# Binding a DUF6933 protein with a nanobody

The target is a DUF6933 domain-containing protein. Its site spans helices and loops bearing hydrophobic, polar and charged side chains.

Target sequence: MYLDIATKAKSLFKNFPKVSDPETAAQTAVVNPLFSWHISTIQKNKFIVFNNDGCSLHVVIKSSTEQAQVGADFWAMLEQLWLQWSLDRQLFEQYRTKAKPFVVIQNMNRTVAKILSKTIRDHELNAKKTKPDDASLLRLSSLLTDDLQPQNGGW

Starting nanobody: QVQLVESGGGMVQPGGSLRLSCAASGFTFSSASMSWVRRAPGKGPEWVSTIRGILNTTSYADSVKGRFTISRDNAKNTLYLQMNSLKPEDTALYYCTAKTYDFTLEFFTKNEYWGQGTQVTVSS

Predicted starting complex, target first:
Amino acid sequence: MYLDIATKAKSLFKNFPKVSDPETAAQTAVVNPLFSWHISTIQKNKFIVFNNDGCSLHVVIKSSTEQAQVGADFWAMLEQLWLQWSLDRQLFEQYRTKAKPFVVIQNMNRTVAKILSKTIRDHELNAKKTKPDDASLLRLSSLLTDDLQPQNGGW
Amino acid sequence: QVQLVESGGGMVQPGGSLRLSCAASGFTFSSASMSWVRRAPGKGPEWVSTIRGILNTTSYADSVKGRFTISRDNAKNTLYLQMNSLKPEDTALYYCTAKTYDFTLEFFTKNEYWGQGTQVTVSS
């Protein structure tokens, strides 16, 4: 899956593989945005926030400098969201298999980047109060996923 | 077919209490994100409270914290809002809403459903 990393978060992803053909990767991301994510941080790198390019799906994990830990924590949190929503477990495994490996890309959808920046600003206080345990991060991930965008005249 | 039917509204004096109910059908209730939203006369909708997923994670608007309690009974497919220490500014049409989730390898979809609302009037 393709990862578009906000500038403030790039140090956490410096050793992730990068695409060899950015133009082809960007075209692929537009065709199936479910396998592309914009990534930033919240509370001064306390947490990593993943925003799916195809929908409102958000994953929040504790920050780590270890790439294997970031990957493992992302899949563990997404699986917890799946369980919470009673989604098909076989589809989760198919998505995970098709989504590997993680590859860094740039110049993806600027609209998603702006939405993520606004989402982070709107949730700074909730993130400040959030402990880095699994249950607290599941609640924050759920909150970001379910939150209404202000441009729709409400919530 | 999804249905949300609110009840339990009415007229009450300031400082009083009411319990709203929302009977739900047509979706998996226990995994849904359920919310109460209110609309005061001449105003836009205002989010009140949410209860999420099988963990029943709750959240509240600052204007109702400590006075209102959201809950649900998954066996009865019923959402509740206990409203205590009611104020005139709580006067509104209260809506029950639900968010449900669908996933395929092509999309993730959040569906949103609304009831017709139940009137709460707080006046002396």
């Amino acid at each position: 899956m393709y990862l578009d990393i906000a500038t403030k978060a790039k140090s956490l992803f410096k050793n992730f593989p990068k695409v060899s053909d950015p133009e082809t990767a960007a075209q692929t991301a537009v065709v199936n945005p479910l396998f592309s994510w914009h990534i930033s941080t919240i509370q001064k790198n306390k947490f990593i926030v993943f925003n799916n390019d195809g929908c409102s799906l958000h994953v929040v994990i504790k920050s780590s400098t270890e790439q294997a830990q970031v990957g493992a924590d992302f899949w563990a949190m997404l699986e917890q969201l799946w369980l919470q929503w009673s989604l098909d477990r076989q589809l989760f495994e198919q998505y995970r298999t098709k989504a590997k490996p993680f590859v860094v890309i740039q110049n993806m959808n600027r609209t998603v980047a702006k939405i993520l920046s606004k989402t982070i600003r709107d949730h700074e206080l909730n993130a400040k109060k959030t402990k880095p345990d699994d249950a607290s991060l599941l609640r924050l991930s759920s909150l970001l996923t379910d939150d209404l965008q202000p441009q729709n005249g409400g919530w | 077919q999804v249905q949300l039917v609110e009840s339990g509204g009415g007229m009450v004096q300031p400082g009083g209490s009411l319990r709203l109910s929302c009977a739900a059908s047509g979706f998996t209730f226990s995994s849904a994100s359920m919310s109460w939203v209110r609309r005061a006369p001449g105003k836009g909708p205002e989010w009140v409270s949410t209860i999420r997923g099988i963990l029943n994670t709750t959240s509240y608007a600052d204007s109702v914290k400590g006075r209102f309690t959201i809950s649900r009974d998954n066996a009865k497919n019923t959402l509740y809002l206990q409203m205590n220490s009611l104020k005139p500014e709580d006067t509104a049409l209260y809506y029950c809403t639900a968010k449900t989730y669908d996933f395929t390898l092509e999309f993730f979809t959040k569906n949103e459903y609304w009831g017709q609302g139940t009137q709460v009037t707080v006046s002396s």

All structures and binding effects here are computed, not measured, and may be mistaken. Numbering is sequential along each chain, not an antibody scheme. Each mutant is compared with the parent, the best design so far.

## p.Arg52Gly, p.Asn56Ser, p.Glu112Tyr

Binder Arg52 packs against target Leu143 and salt-bridges Asp146, Asn56 has no steady contact, and Glu112 grazes Leu148. Please excuse the basic question, but what do these replacements do to affinity?

Prediction: They reduce it sharply, and no reliable pose emerges. Losing the salt bridge without compensation may contribute.

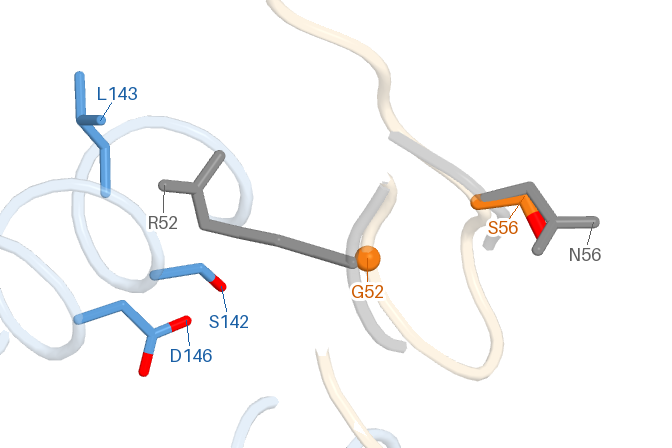
p.Arg52Gly and p.Asn56Ser on the parent's pose, with old side chains gray, new ones orange, and target Ser142, Leu143 and Asp146 blue. Here and below, any dashes link polar atoms that lie close in one sampled model; a bond that most other predictions lack is treated as absent in the text.

## p.Lys99Asn, p.Asp102Ile, p.Glu106Ile

In the binder's CDR3, Lys99 rests against target Asp146, Asp102 brushes Leu87, and Glu106 skims Asn32 and Leu34. Is this mutant worth synthesizing for tighter binding?

Prediction: Probably not; binding looks unchanged, so the parent stays. The new residues make little contact. Binder Ser33 and Lys110 lose hydrogen bonds, perhaps offset by Arg52 reaching target Gln84.

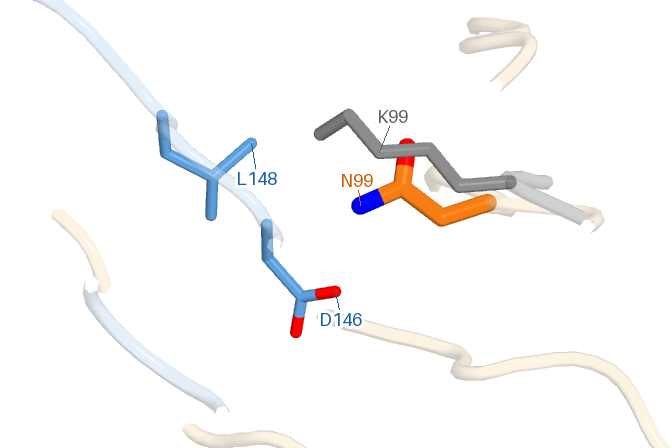
p.Lys99Asn beside target Asp146 and Leu148.

## p.Lys99Ala, p.Tyr101Ser, p.Phe103Gly

Binder Lys99 meets target Asp146, to which Tyr101 hydrogen-bonds while lying against Trp85. Binder Phe103 nestles among target Leu34, Trp82, Leu87, Leu91 and Tyr95. Does replacing them sacrifice binding strength?

Prediction: Yes, a great deal. The pose is uncertain, but smaller residues probably leave this hydrophobic patch uncovered.

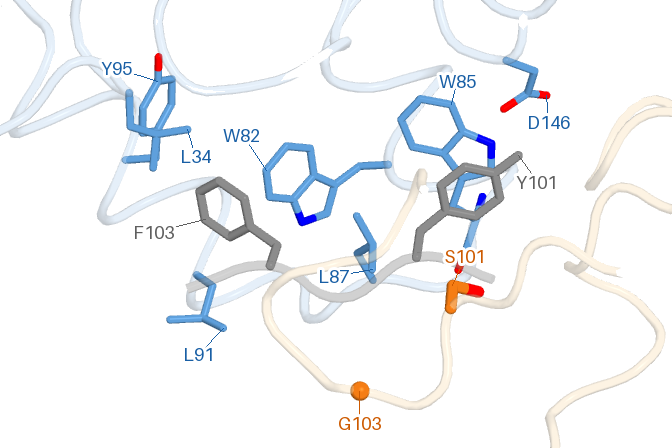
p.Phe103Gly and p.Tyr101Ser on the parent's pose, near target Trp82, Trp85 and Tyr95.

## p.Ser31Tyr, p.Arg52Tyr, p.Lys110Asp

Binder Ser31, in CDR1, touches target Trp85, Arg52 pairs with Asp146, and Lys110 hydrogen-bonds to Thr145's backbone. Are these replacements expected to increase affinity?

Prediction: No; a large decrease is expected, with no dependable pose. Removing two positive charges and adding a negative one may suit target Asp146 poorly.

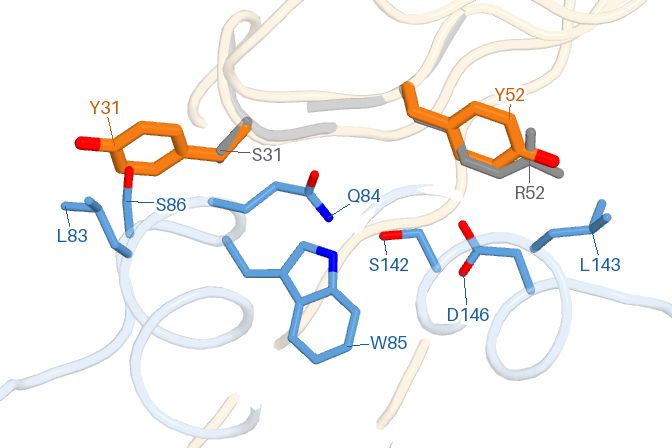
p.Arg52Tyr and p.Ser31Tyr on the parent's pose, near target Trp85, Leu143 and Asp146.

## p.Ser30Arg, p.Arg52Gly, p.Thr100Gly

Binder Ser30 and Thr100 lack steady contacts, while Arg52 engages target Leu143 and Asp146. What does replacing them do to affinity?

Prediction: It falls steeply. New contacts are uncertain, but an arginine at position 30 may be poorly placed to restore the salt bridge.

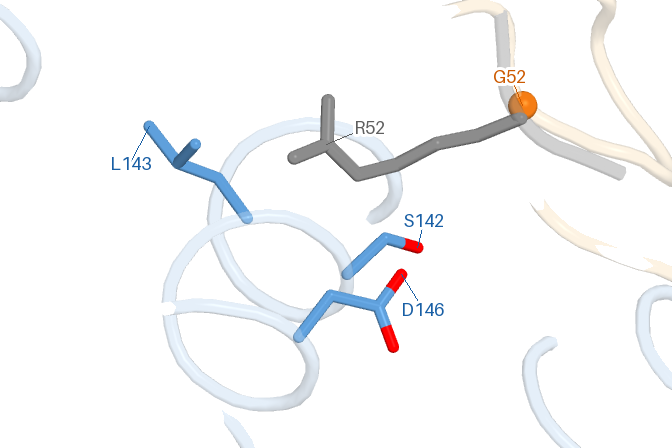
p.Arg52Gly on the parent's pose, near target Ser142, Leu143 and Asp146.

## p.Tyr101Arg, p.Phe103Ile, p.Glu112Val

Binder Tyr101 contacts target Trp85 and Asp146, Phe103 occupies the hydrophobic patch, and Glu112 brushes Leu148. Is this mutant worth making for tighter binding?

Prediction: No, it probably binds far worse. No trustworthy pose results, though losing two aromatic rings plausibly costs packing.

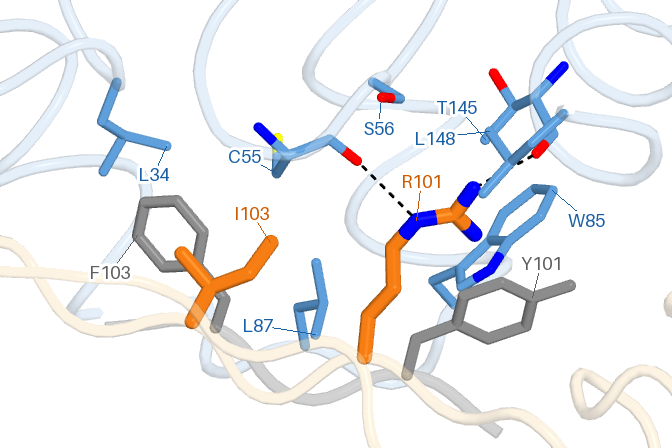
p.Phe103Ile and p.Tyr101Arg near target Leu34, Trp85 and Leu87.

## p.Tyr101Arg, p.Phe108Tyr, p.Glu112Met

Binder Phe108, in CDR3, sits against target Cys55, Leu57, Trp85 and Thr145. Binder Tyr101 also meets Trp85, and Glu112 skims Leu148. Do these replacements sacrifice binding strength?

Prediction: Yes, strength is sacrificed. The pose is unresolved, but a new charge and hydroxyl may fit this largely nonpolar surface badly.

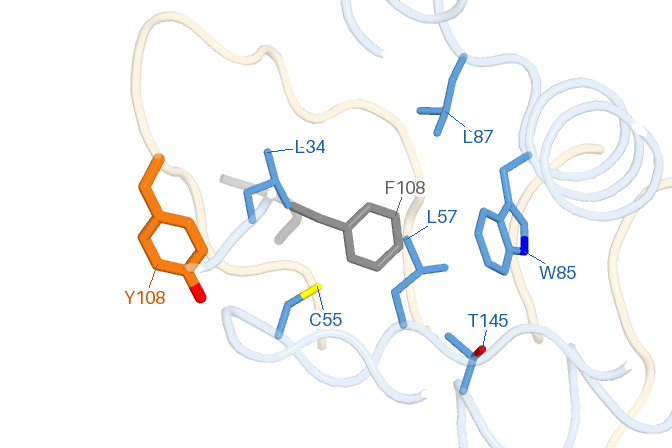
p.Phe108Tyr on the parent's pose, near target Cys55, Leu57 and Trp85.

## p.Ile54Leu, p.Phe108Arg, p.Lys110Tyr

Binder Ile54 touches target Gln84, Phe108 covers Leu57 and Trp85, and Lys110 bonds to Thr145's backbone. Should this mutant have higher affinity?

Prediction: No; a large drop is expected, and its placement is unclear. Putting arginine among hydrophobic residues is one possible cause.

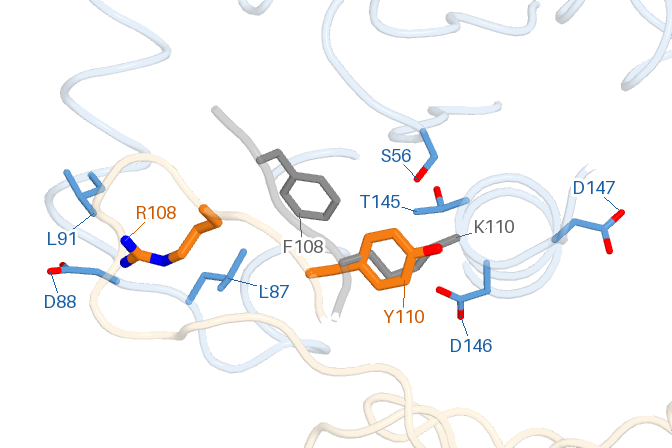
p.Phe108Arg and p.Lys110Tyr on the parent's pose, near target Leu87, Thr145 and Asp146.

## p.Arg52Gly, p.Ile54Thr, p.Lys99Arg

In the binder's CDR2, Arg52 pairs with target Asp146 and Ile54 touches Gln84; in CDR3, Lys99 meets Asp146. What do these replacements do to affinity?

Prediction: They raise it, and this mutant becomes the parent. Binder Thr54 hydrogen-bonds to the backbone of target Leu83 and Gln84, while Gly52 only grazes Gln84. Binder Arg99 bonds to Asp146's backbone and packs against target Leu148. Binder Trp47 and Leu55 also gain contacts. Together these may outweigh the lost salt bridge, though no replacement is isolated.

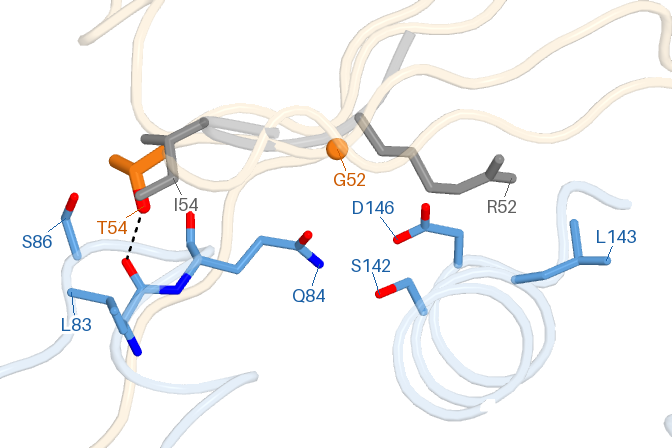
p.Ile54Thr and p.Arg52Gly near target Leu83, Gln84 and Asp146.

## p.Ser31Ala, p.Thr54Tyr, p.Phe108Met

Binder Ser31 and Phe108 both touch target Trp85, and Thr54 bonds to the target's backbone. Is this mutant worth synthesizing for a tighter hold?

Prediction: No, it probably binds much more weakly. The pose is unreliable, but tyrosine may be too bulky to keep threonine's bonds.

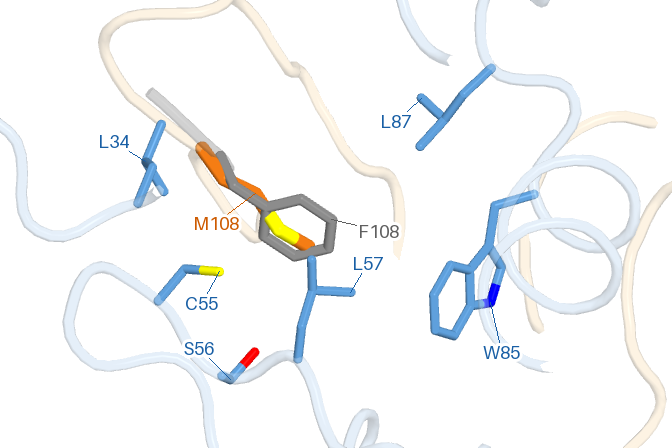
p.Phe108Met near target Cys55, Leu57 and Trp85.

## p.Ser31Asp, p.Tyr101Phe, p.Phe108Tyr

All three original binder residues touch target Trp85, and Tyr101 also hydrogen-bonds to Asp146. Does replacing them cost binding strength?

Prediction: Yes, heavily. No clear pose shows why, although added polarity at binder positions 31 and 108 could disturb packing around the target's tryptophan.

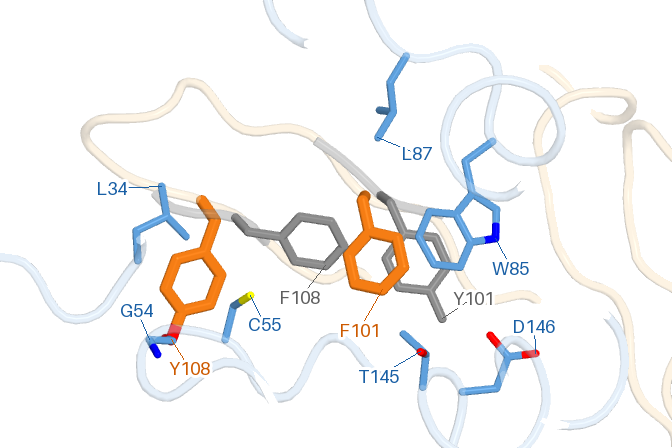
p.Phe108Tyr and p.Tyr101Phe on the parent's pose, near target Cys55, Trp85 and Asp146.

## p.Ser31His, p.Thr97Met, p.Tyr101Trp

Binder Ser31 and Tyr101 lie against target Trp85, while Thr97 has no lasting contact. Are these replacements expected to increase affinity?

Prediction: No; a steep decrease is expected. New contacts cannot be assigned, but the larger side chains may crowd the interface.

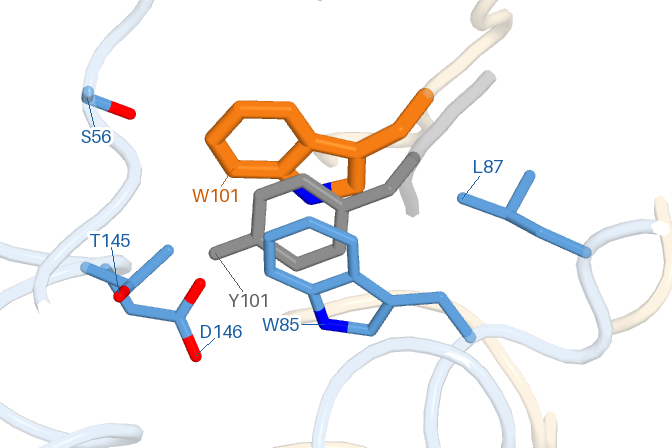
p.Tyr101Trp near target Trp85, Leu87 and Asp146.

## p.Thr54Ile, p.Arg99Lys, p.Tyr101Phe

Binder Thr54 hydrogen-bonds to target Leu83 and Gln84, as Arg99 and Tyr101 do to Asp146. What happens to affinity when all three are replaced?

Prediction: It drops greatly, leaving no convincing pose. With binder Arg52 already gone, too few polar anchors may remain.

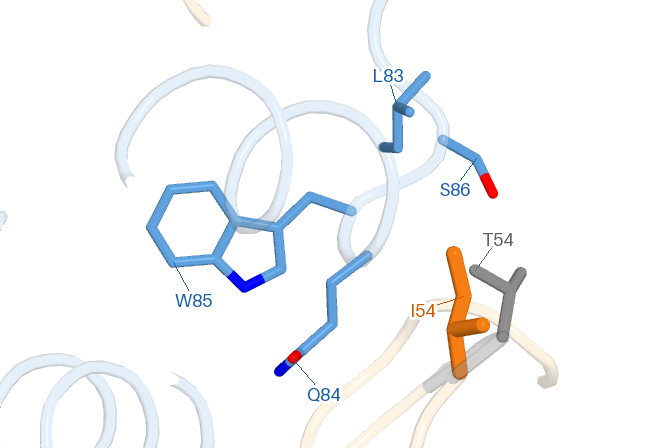
p.Thr54Ile near target Leu83, Gln84 and Ser86.

## p.Thr50Lys, p.Thr54Ser, p.Arg99Phe

Binder Thr50 grazes target Asp146, while Thr54 and Arg99 bond to the target's backbone. Is this mutant worth making if my goal is tighter binding?

Prediction: No, it probably binds worse. Binder Lys50 salt-bridges target Asp146 and Ser54 bonds to Leu83, Gln84 and Ser86, but Phe99 keeps only arginine's packing. Its missing hydrogen bond, and binder Phe103 losing target Leu87, may outweigh the gains.

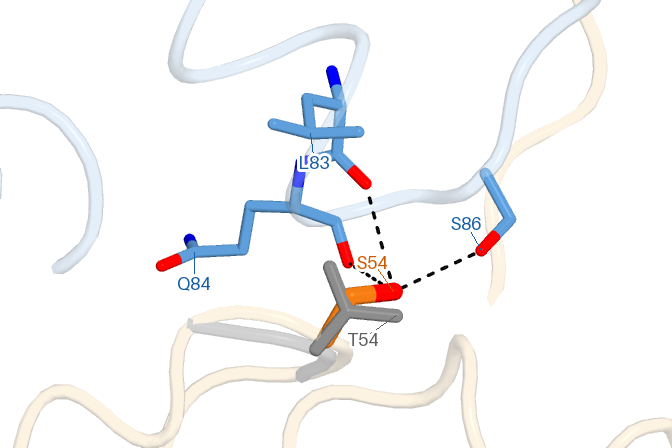
p.Thr54Ser near target Leu83, Gln84 and Ser86.

## p.Asn56Ser, p.Tyr101Met, p.Asp102Val

Binder Asn56 lacks a steady partner, Tyr101 contacts target Trp85, Thr145 and Asp146, and Asp102 brushes Leu87. Do these replacements sacrifice binding strength?

Prediction: No, strength improves, and all three are kept. Binder Met101 packs against target Trp85 and Leu87, while Val102 makes no steady contact. The backbones of binder Leu55 and Ser56 bond to target Gln84, and Arg99 gains a salt bridge to Asp146. Although some contacts disappear, flexible methionine may suit the nonpolar surface while arginine satisfies the acid. Individual credit cannot be assigned.

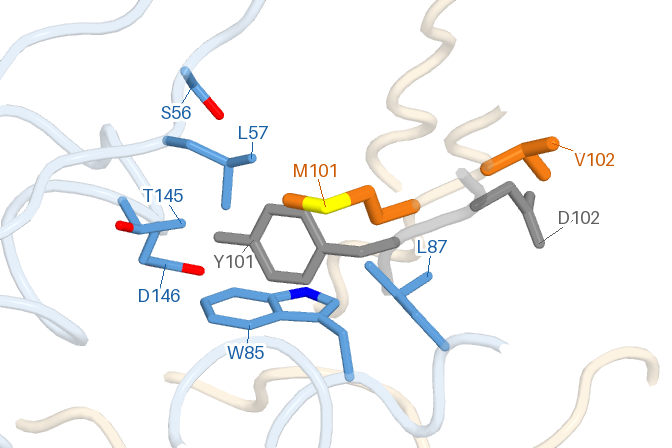
p.Tyr101Met and p.Asp102Val near target Trp85, Leu87 and Asp146.

## What does this target want from a binder?

The best design carries p.Arg52Gly, p.Ile54Thr, p.Asn56Ser, p.Lys99Arg, p.Tyr101Met and p.Asp102Val. It is predicted to bind far better than the start, with moderate confidence in its interface.

Final sequence: QVQLVESGGGMVQPGGSLRLSCAASGFTFSSASMSWVRRAPGKGPEWVSTIGGTLSTTSYADSVKGRFTISRDNAKNTLYLQMNSLKPEDTALYYCTARTMVFTLEFFTKNEYWGQGTQVTVSS

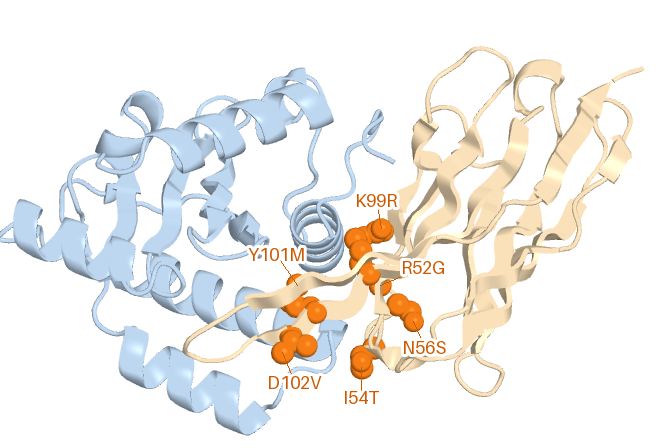
The final complex, with the target pale blue, the binder pale orange and replaced side chains as orange spheres.

The predictions favor a hydrophobic CDR3 face, with binder Met101 against target Trp85 and Leu87, Phe103 among Leu34, Trp82 and Tyr95, and Phe108 beside Cys55. They also favor positive hydrogen-bond donors, binder Arg99 and Lys110, near target Asp146. In CDR2, they favor small polar residues, binder Thr54 and Ser56, in a loop that bonds to target Leu83, Gln84 and Ser86.

They disfavor leaving target Asp146 without a positive partner, shrinking binder Phe103, replacing Phe108, or placing arginine at 101 or a bulky ring at 54. Because every replacement comes in a group, these preferences remain inferences.